# Antibody Fv variants against toxin HicA

Target, toxin HicA from the Patescibacteria group: MAKLPNLKPREIAEILLNAGFVEETTKSAHRTYRHPTKRKYTTVSFHPGTIPQGTFRAIIRQTGMTPEEFLSYKKRKK

Starting Fv: VH: QVQLVQSGAEVKKPGASVKVSCKASGYTFDPNIMHWVRQAPGQGLEWMGRILPEYDLIKYAPRLQDRVTMTRDTSTSTVYMELSSLRSEDTAVYYCAREPIPYDPGGDTKGYWGQGTTVTVSS VL: DVVMTQSPLSLPVTLGQPASISCKSSQSLVGFMDNQRLNWFQQRPGQSPRRLIYKGSNRDSGVPDRFSGSGSGTDFTLKISRVEAEDVGVYYCMQTLHDPHTFGQGTRLEIK

In silico complex, binder last:
């Protein structure tokens, strides 16, 4: 059962960038985000609409964060 | 000044439900996680679960997940914990606690606890 | 569930002397940013718990510098450099990396 907020790929990418991940350039709508010191990576598909709940959970898991920790980066840099 | 003020003591019979409130003030309510922890008489602490009010994102302790419901009202900065099908072993002091979120630059990192709400379950 | 084991469970201490409390977890508590997801709490008689240490070694605001936390991975220690009368109470460690969050059994500190 999914209770995560419905976020668009751009919103997820912003969170990843705030958490220290770096975007790698690709030829497709799939962008890889890699954390240079934690050796974690995840891929975000930039299709229209919000990311499905199962995909969102997989992205978070691949980062090594809890959902709460991941979402805390959405409100950073103030 | 941060305050967490809980509702008053309750006496309940087995099989009933109890709903404890925790009103927050002195900080930005929505983005900060609230935990519920209980302590039976003479016993240690047991984590019951947490809620992130902004997204209504909730995690329950597995031992309690079938009987506990956590909710929030962002307009009053209040979280609620409801425990159903009460048993004598649910007799405890129930605490709400704000724990700093994992990443909040410039935010207050101090942990705060409510005053506790005694719930007594007896026949 | 992650099991948190405290020792000793009872700790009589002479005023002004140091005290040390051990907390061991059944799993590593190293989080995303290499921080230690381990907190220490103090509960004075008749009061709500109070957080002393977060992320293994960081003192909470308003906590006297005689309290210090150390350790990493699975082994953690809370130290009080000079015990004062106001330090009487029960001390708990709690891990916050794995769900459900779990506490140690508590260590009762008393002045002898």

The structures and binding outcomes described here are computed, not measured. Numbering is sequential along each chain, with H: for heavy, L: for light and no prefix for the target.

Design 1. Replacing F with N at position L:32, in CDR-L1, is predicted to be deleterious relative to the starting Fv, which remains the incumbent. The phenylalanine rests against F21, M65 and E69. The asparagine cannot be placed reliably, so its contacts are unknown, but a small polar amide is probably a poor partner for the nonpolar F21 and M65.

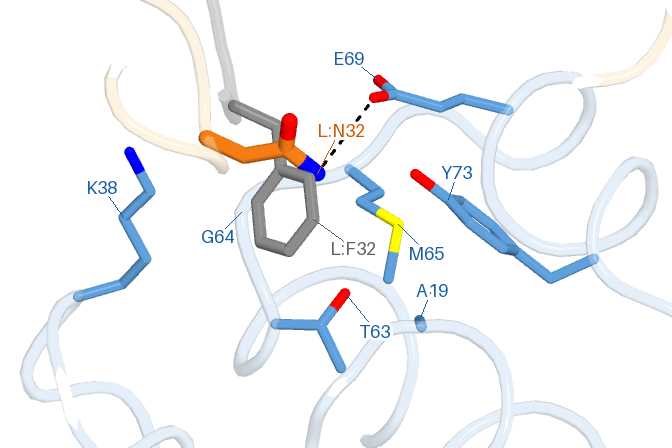
F to N at position L:32, with the old side chain in gray, the new one in orange and target residues, including K38, M65 and E69, in blue. Only one of the repeated predictions is pictured each time, with dashes for its possible hydrogen bonds; a bond that most other predictions lack is treated as absent in the text.

Design 2. With L to Y at position H:57, in CDR-H2, the Fv is predicted to bind much more tightly and becomes the incumbent. Leucine touches L4 and E68, while tyrosine also reaches A2 and P67. Nearby, H:Y55 gains contact with K74. The larger ring seems better able to span the target's N-terminal loop and the helix carrying P67 and E68.

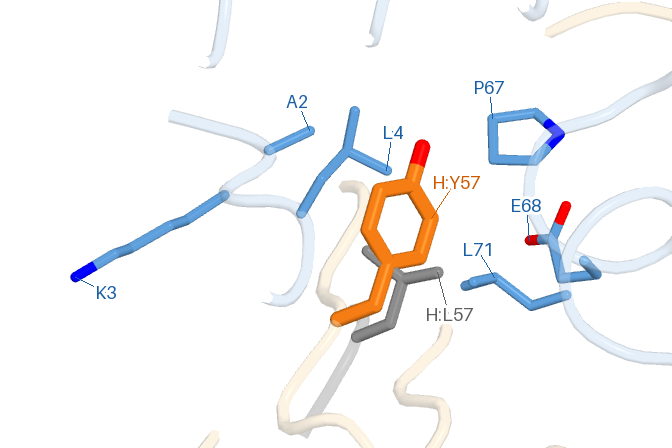
L to Y at position H:57, shown with A2, L4, P67 and E68.

Design 3. D to E at position H:56, in CDR-H2, is predicted to be strongly deleterious and is dropped. Aspartate only grazes K3, and glutamate finds no lasting partner on the target. The replacement keeps the charge and adds just a methylene group, and the contacts do not explain so large a penalty.

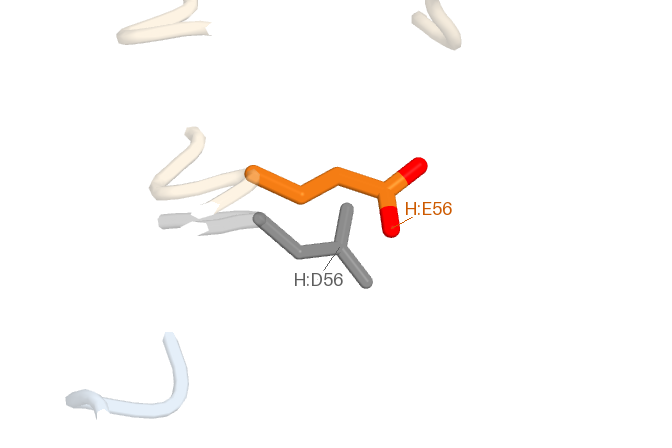
D to E at position H:56, with no target residue near enough to draw.

Design 4. Tighter binding is predicted for P to R at position H:31, in CDR-H1, and the replacement is carried forward. Proline lies against R76. Arginine keeps that contact and adds a hydrogen bond to the backbone of S72, while H:Y55 gains one to the backbone of L71. These bonds apparently outweigh the cost of bringing a positive charge close to R76.

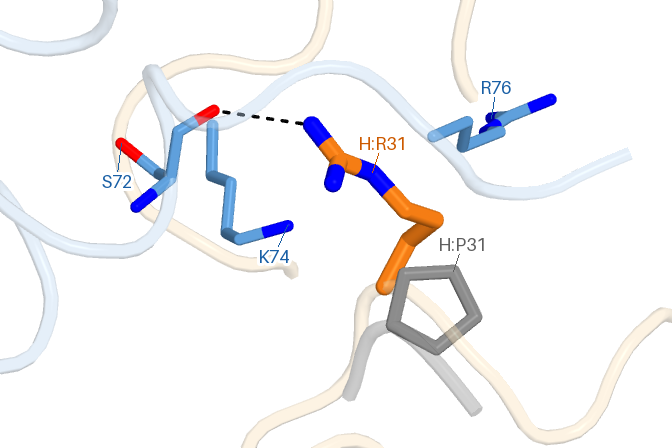
P to R at position H:31, shown with S72, K74 and R76.

Design 5. The variant with Y to V at position H:55, in CDR-H2, is predicted to bind far more weakly than the incumbent. Tyrosine contacts P5, L71 and K74 and hydrogen-bonds to the L71 backbone. Valine, short and without a hydroxyl, retains only the packing against L71. New contacts elsewhere, including a salt bridge from H:D30 to R76, do not appear to make up for the lost ring.

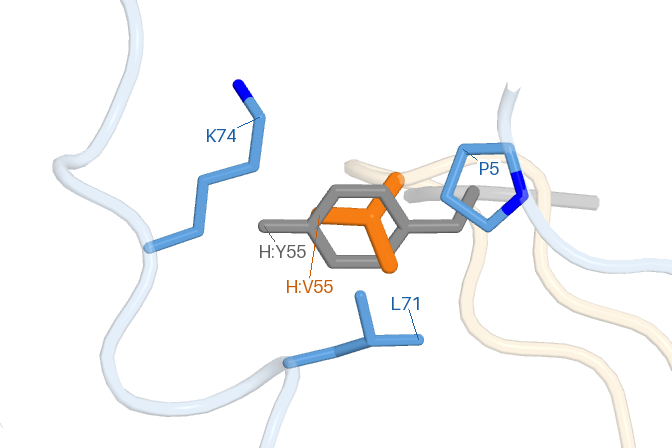
Y to V at position H:55, shown with P5, L71 and K74.

Design 6. Y to T at position H:103, in CDR-H3, is predicted to be highly deleterious, so the incumbent stands. Tyrosine sits against S72 and Y73 and bonds to S72 through its own backbone. Threonine still touches both residues and hydrogen-bonds to the side chain and backbone of S72. However, H:P102 loses contact with E68 and E69, and H:Y55 loses its bond to L71, suggesting that the tyrosine helps keep the surrounding interface seated.

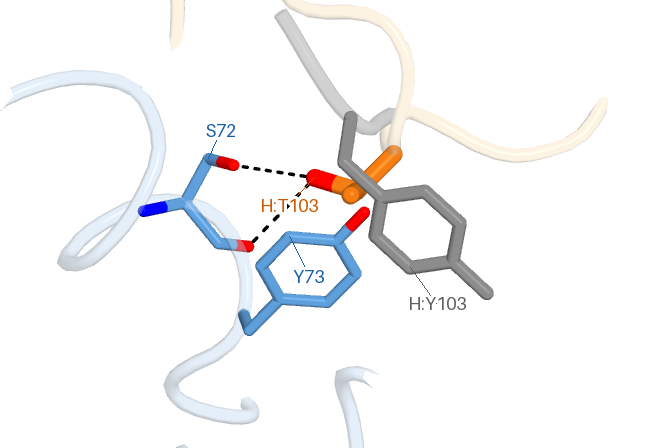
Y to T at position H:103, shown with S72 and Y73.

Design 7. Much weaker binding is predicted for P to V at position H:102, in CDR-H3, and it is not kept. Proline meets both E68 and E69, whereas valine meets only E69. The bond from H:Y55 to L71 also goes, although H:E54 gains a salt bridge to R76. Proline restricts the backbone and may hold the loop in a shape that fits this helix.

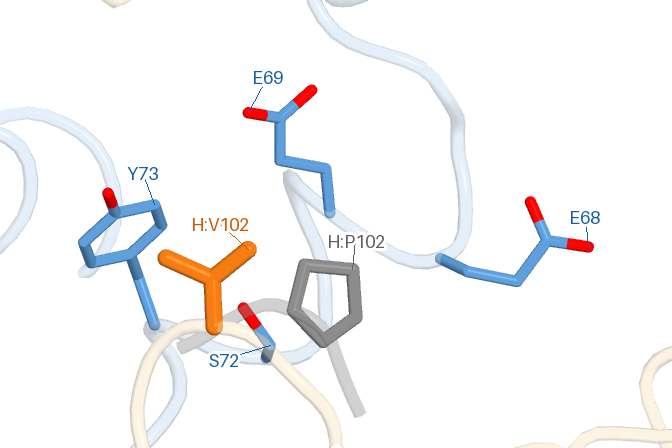
P to V at position H:102, shown with E68, E69, S72 and Y73.

Design 8. Changing Y to W at position H:103 is predicted to be strongly deleterious, and tyrosine stays. Tryptophan touches and hydrogen-bonds to S72 but gives up the contact with Y73. As with threonine, H:P102 comes away from E68 and E69 and H:Y55 loses its bond to L71. Salt bridges from H:D30 and H:E54 to R76 do not rescue the design. The site seems to need the particular shape of tyrosine, since neither a smaller side chain nor a larger aromatic substitutes for it.

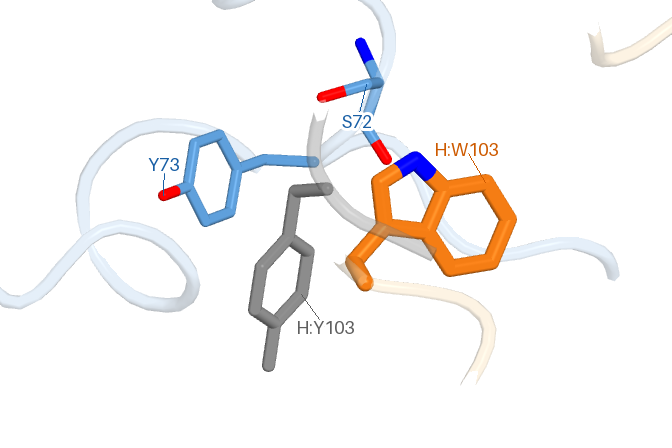
Y to W at position H:103, shown with S72 and Y73.

Design 9. With R to N at position H:31, the Fv is predicted to bind more weakly, leaving the incumbent unchanged. Arginine bonds to the S72 backbone and lies along R76, but asparagine makes no persistent target contact. The bond from H:Y55 to L71 disappears too. Although asparagine can donate hydrogen bonds, it is probably too short to deliver them here.

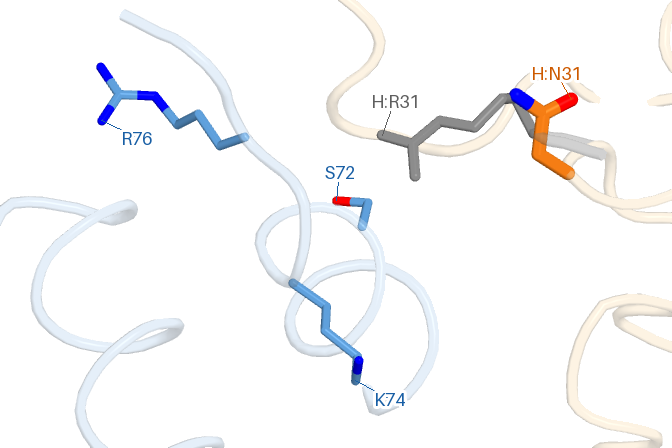
R to N at position H:31, shown with S72, K74 and R76.

Design 10. I to L at position H:101, in CDR-H3, is predicted to be beneficial and gives a new incumbent. Both isomers rest on S72, and the gains occur elsewhere. H:R31 adds a hydrogen bond to the K74 backbone, the backbone of L:F32 bonds to E69, and L:M33 comes into contact with E69. Moving the side-chain branch away from the backbone may let the neighboring loops settle more closely onto the target.

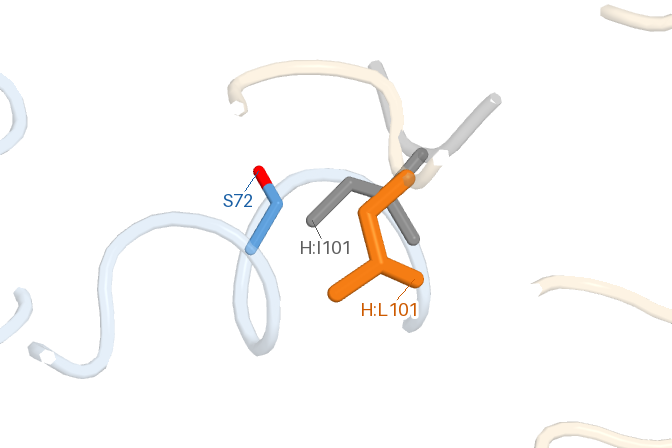
I to L at position H:101, shown with S72.

Design 11. Weaker binding is predicted for G to N at position H:107, in CDR-H3, so glycine is retained. Glycine has only marginal contact with R76, and asparagine has no stable contact at all. H:R31 also loses its bond to K74. Glycine allows backbone angles that most residues disfavor, so the cost may come from a change in loop shape.

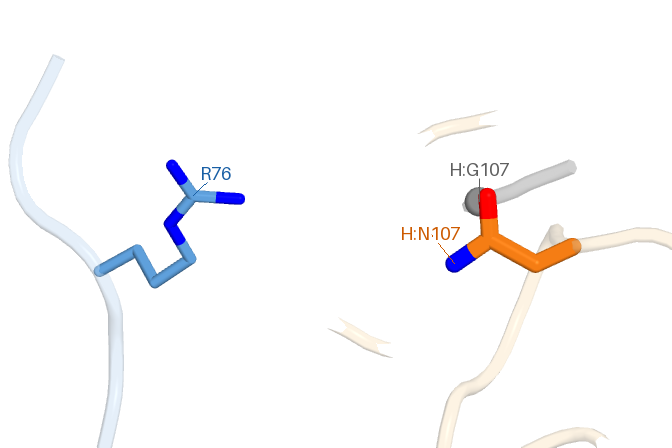
G to N at position H:107, shown with R76.

Design 12. I to L at position H:58, in CDR-H2, is predicted to be deleterious and is set aside. Isoleucine merely brushes A2, while leucine lies against K3 and forms a backbone-to-backbone hydrogen bond with it. H:Y57 also gains contact with L71, but H:R50 no longer packs against E68, nor H:Y55 against P5. The contacts given up seem to be worth more than those acquired.

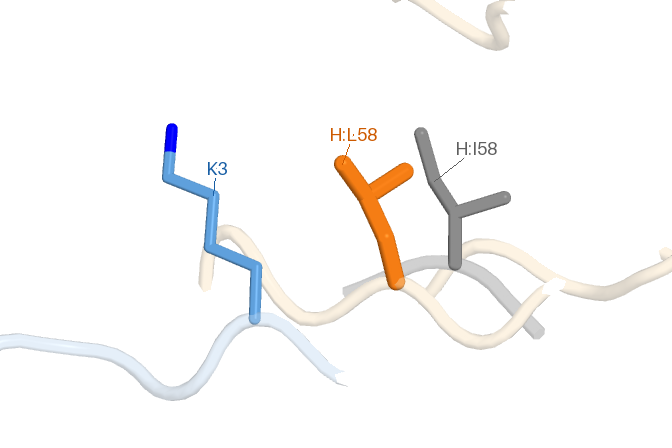
I to L at position H:58, shown with K3.

Design 13. The Fv carrying R to Y at position H:31 is predicted to bind much more weakly and does not displace the incumbent. Tyrosine preserves the contact with R76 but lacks arginine's hydrogen bonds to the S72 and K74 backbones. In the light chain, L:F32 loses its backbone bonds to K38 and E69, and L:M33 parts from E69. Relieving the like-charge pairing with R76 apparently counts for less than these losses.

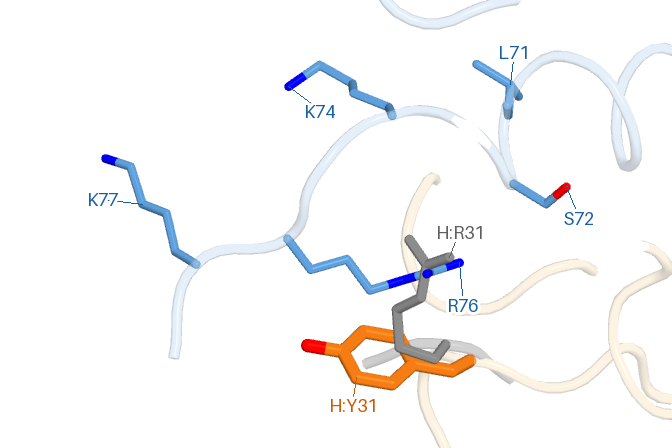
R to Y at position H:31, with target residues including S72, K74 and R76.

Design 14. R to L at position H:31 is predicted to be highly deleterious, and arginine remains. Leucine also touches R76, but its nonpolar side chain cannot bond to S72 or K74. L:F32 exchanges its hydrogen bond to E69 for simple packing, and L:M33 loses E69 and Y73. Taken with proline, asparagine and tyrosine, this suggests that the position rewards a long donor that can reach the target backbone.

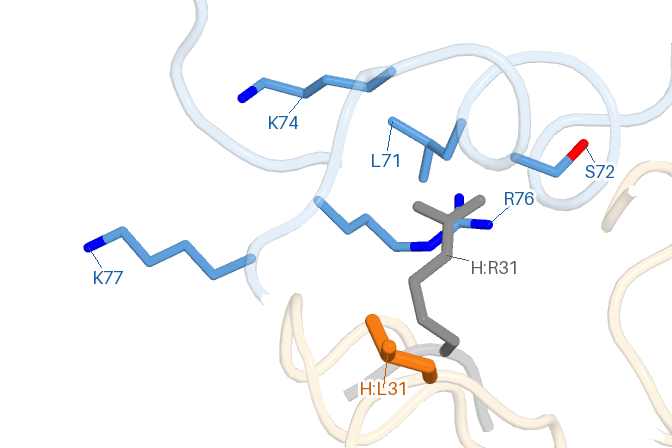
R to L at position H:31, with target residues including S72, K74 and R76.

Design 15. With N to P at position H:32, in CDR-H1, binding is predicted to be weaker, and the replacement is discarded. Neither residue engages the target consistently, so the contacts offer no explanation. Proline might strain the loop next to H:R31.

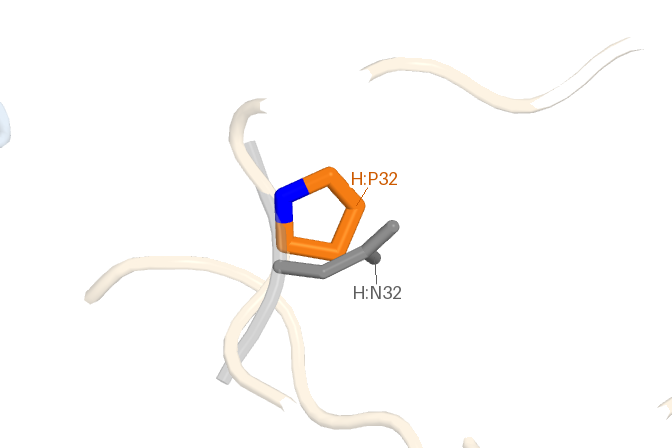
N to P at position H:32, with no target residue near enough to draw.

Design 16. R to K at position L:37, in CDR-L1, is predicted to be deleterious, and the incumbent holds. Arginine forms a salt bridge with E69, which lysine scarcely reaches. The bond from H:R31 to K74 is lost, as are the backbone bonds from L:F32 to K38 and E69. Positive charge alone seems insufficient without the reach and broad guanidinium group of arginine.

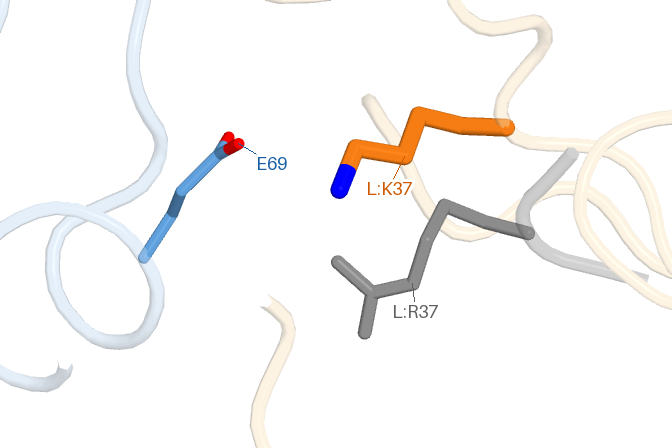
R to K at position L:37, shown with E69.

Design 10 is the best overall, combining L to Y at position H:57, P to R at position H:31 and I to L at position H:101. It is predicted to bind far more tightly than the starting Fv, and its interface is modelled with confidence.

Final Fv: VH: QVQLVQSGAEVKKPGASVKVSCKASGYTFDRNIMHWVRQAPGQGLEWMGRILPEYDYIKYAPRLQDRVTMTRDTSTSTVYMELSSLRSEDTAVYYCAREPLPYDPGGDTKGYWGQGTTVTVSS VL: DVVMTQSPLSLPVTLGQPASISCKSSQSLVGFMDNQRLNWFQQRPGQSPRRLIYKGSNRDSGVPDRFSGSGSGTDFTLKISRVEAEDVGVYYCMQTLHDPHTFGQGTRLEIK

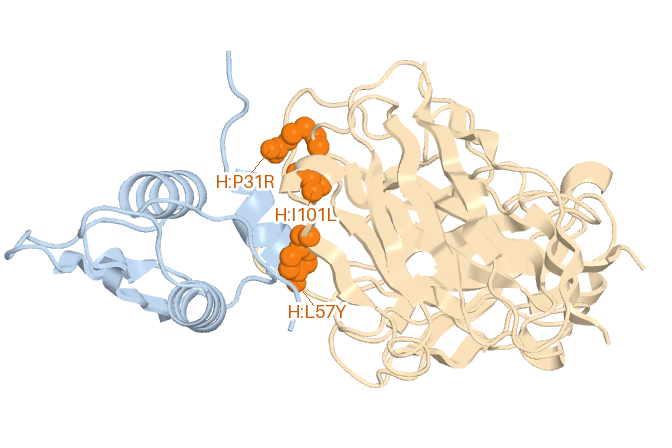
The whole final complex, with the target in pale blue, the Fv in pale orange and the side chains that differ from the start as orange spheres.

The predictions favor a binder that covers the helical stretch from P67 to Y73 and extends aromatic side chains onto the loops around it. H:Y57 spans A2, L4 and P67, H:Y55 covers P5, L71 and K74, and L:F32 meets F21 and M65. The smaller residue tested at each of these positions fares worse. Against the helical stretch itself, the preferred CDR-H3 residues are leucine at H:101, a rigid proline at H:102 and tyrosine at H:103.

Among polar contacts, the predictions favor arginine at H:31 to reach the S72 and K74 backbones, despite the nearby R76, and arginine at L:37 to pair with E69. The modelled salt bridges from H:R50 to E68, L:D34 to K38 and H:D104 to R76 also complement the target's charges, though no design tests them directly.

The predictions argue against replacing H:N32, H:D56, H:I58 or H:G107 with the residues tried, even though these positions have little or no target contact. They also caution against assuming that a conservative replacement is harmless, or that a new hydrogen bond helps when neighboring packing is lost along the way.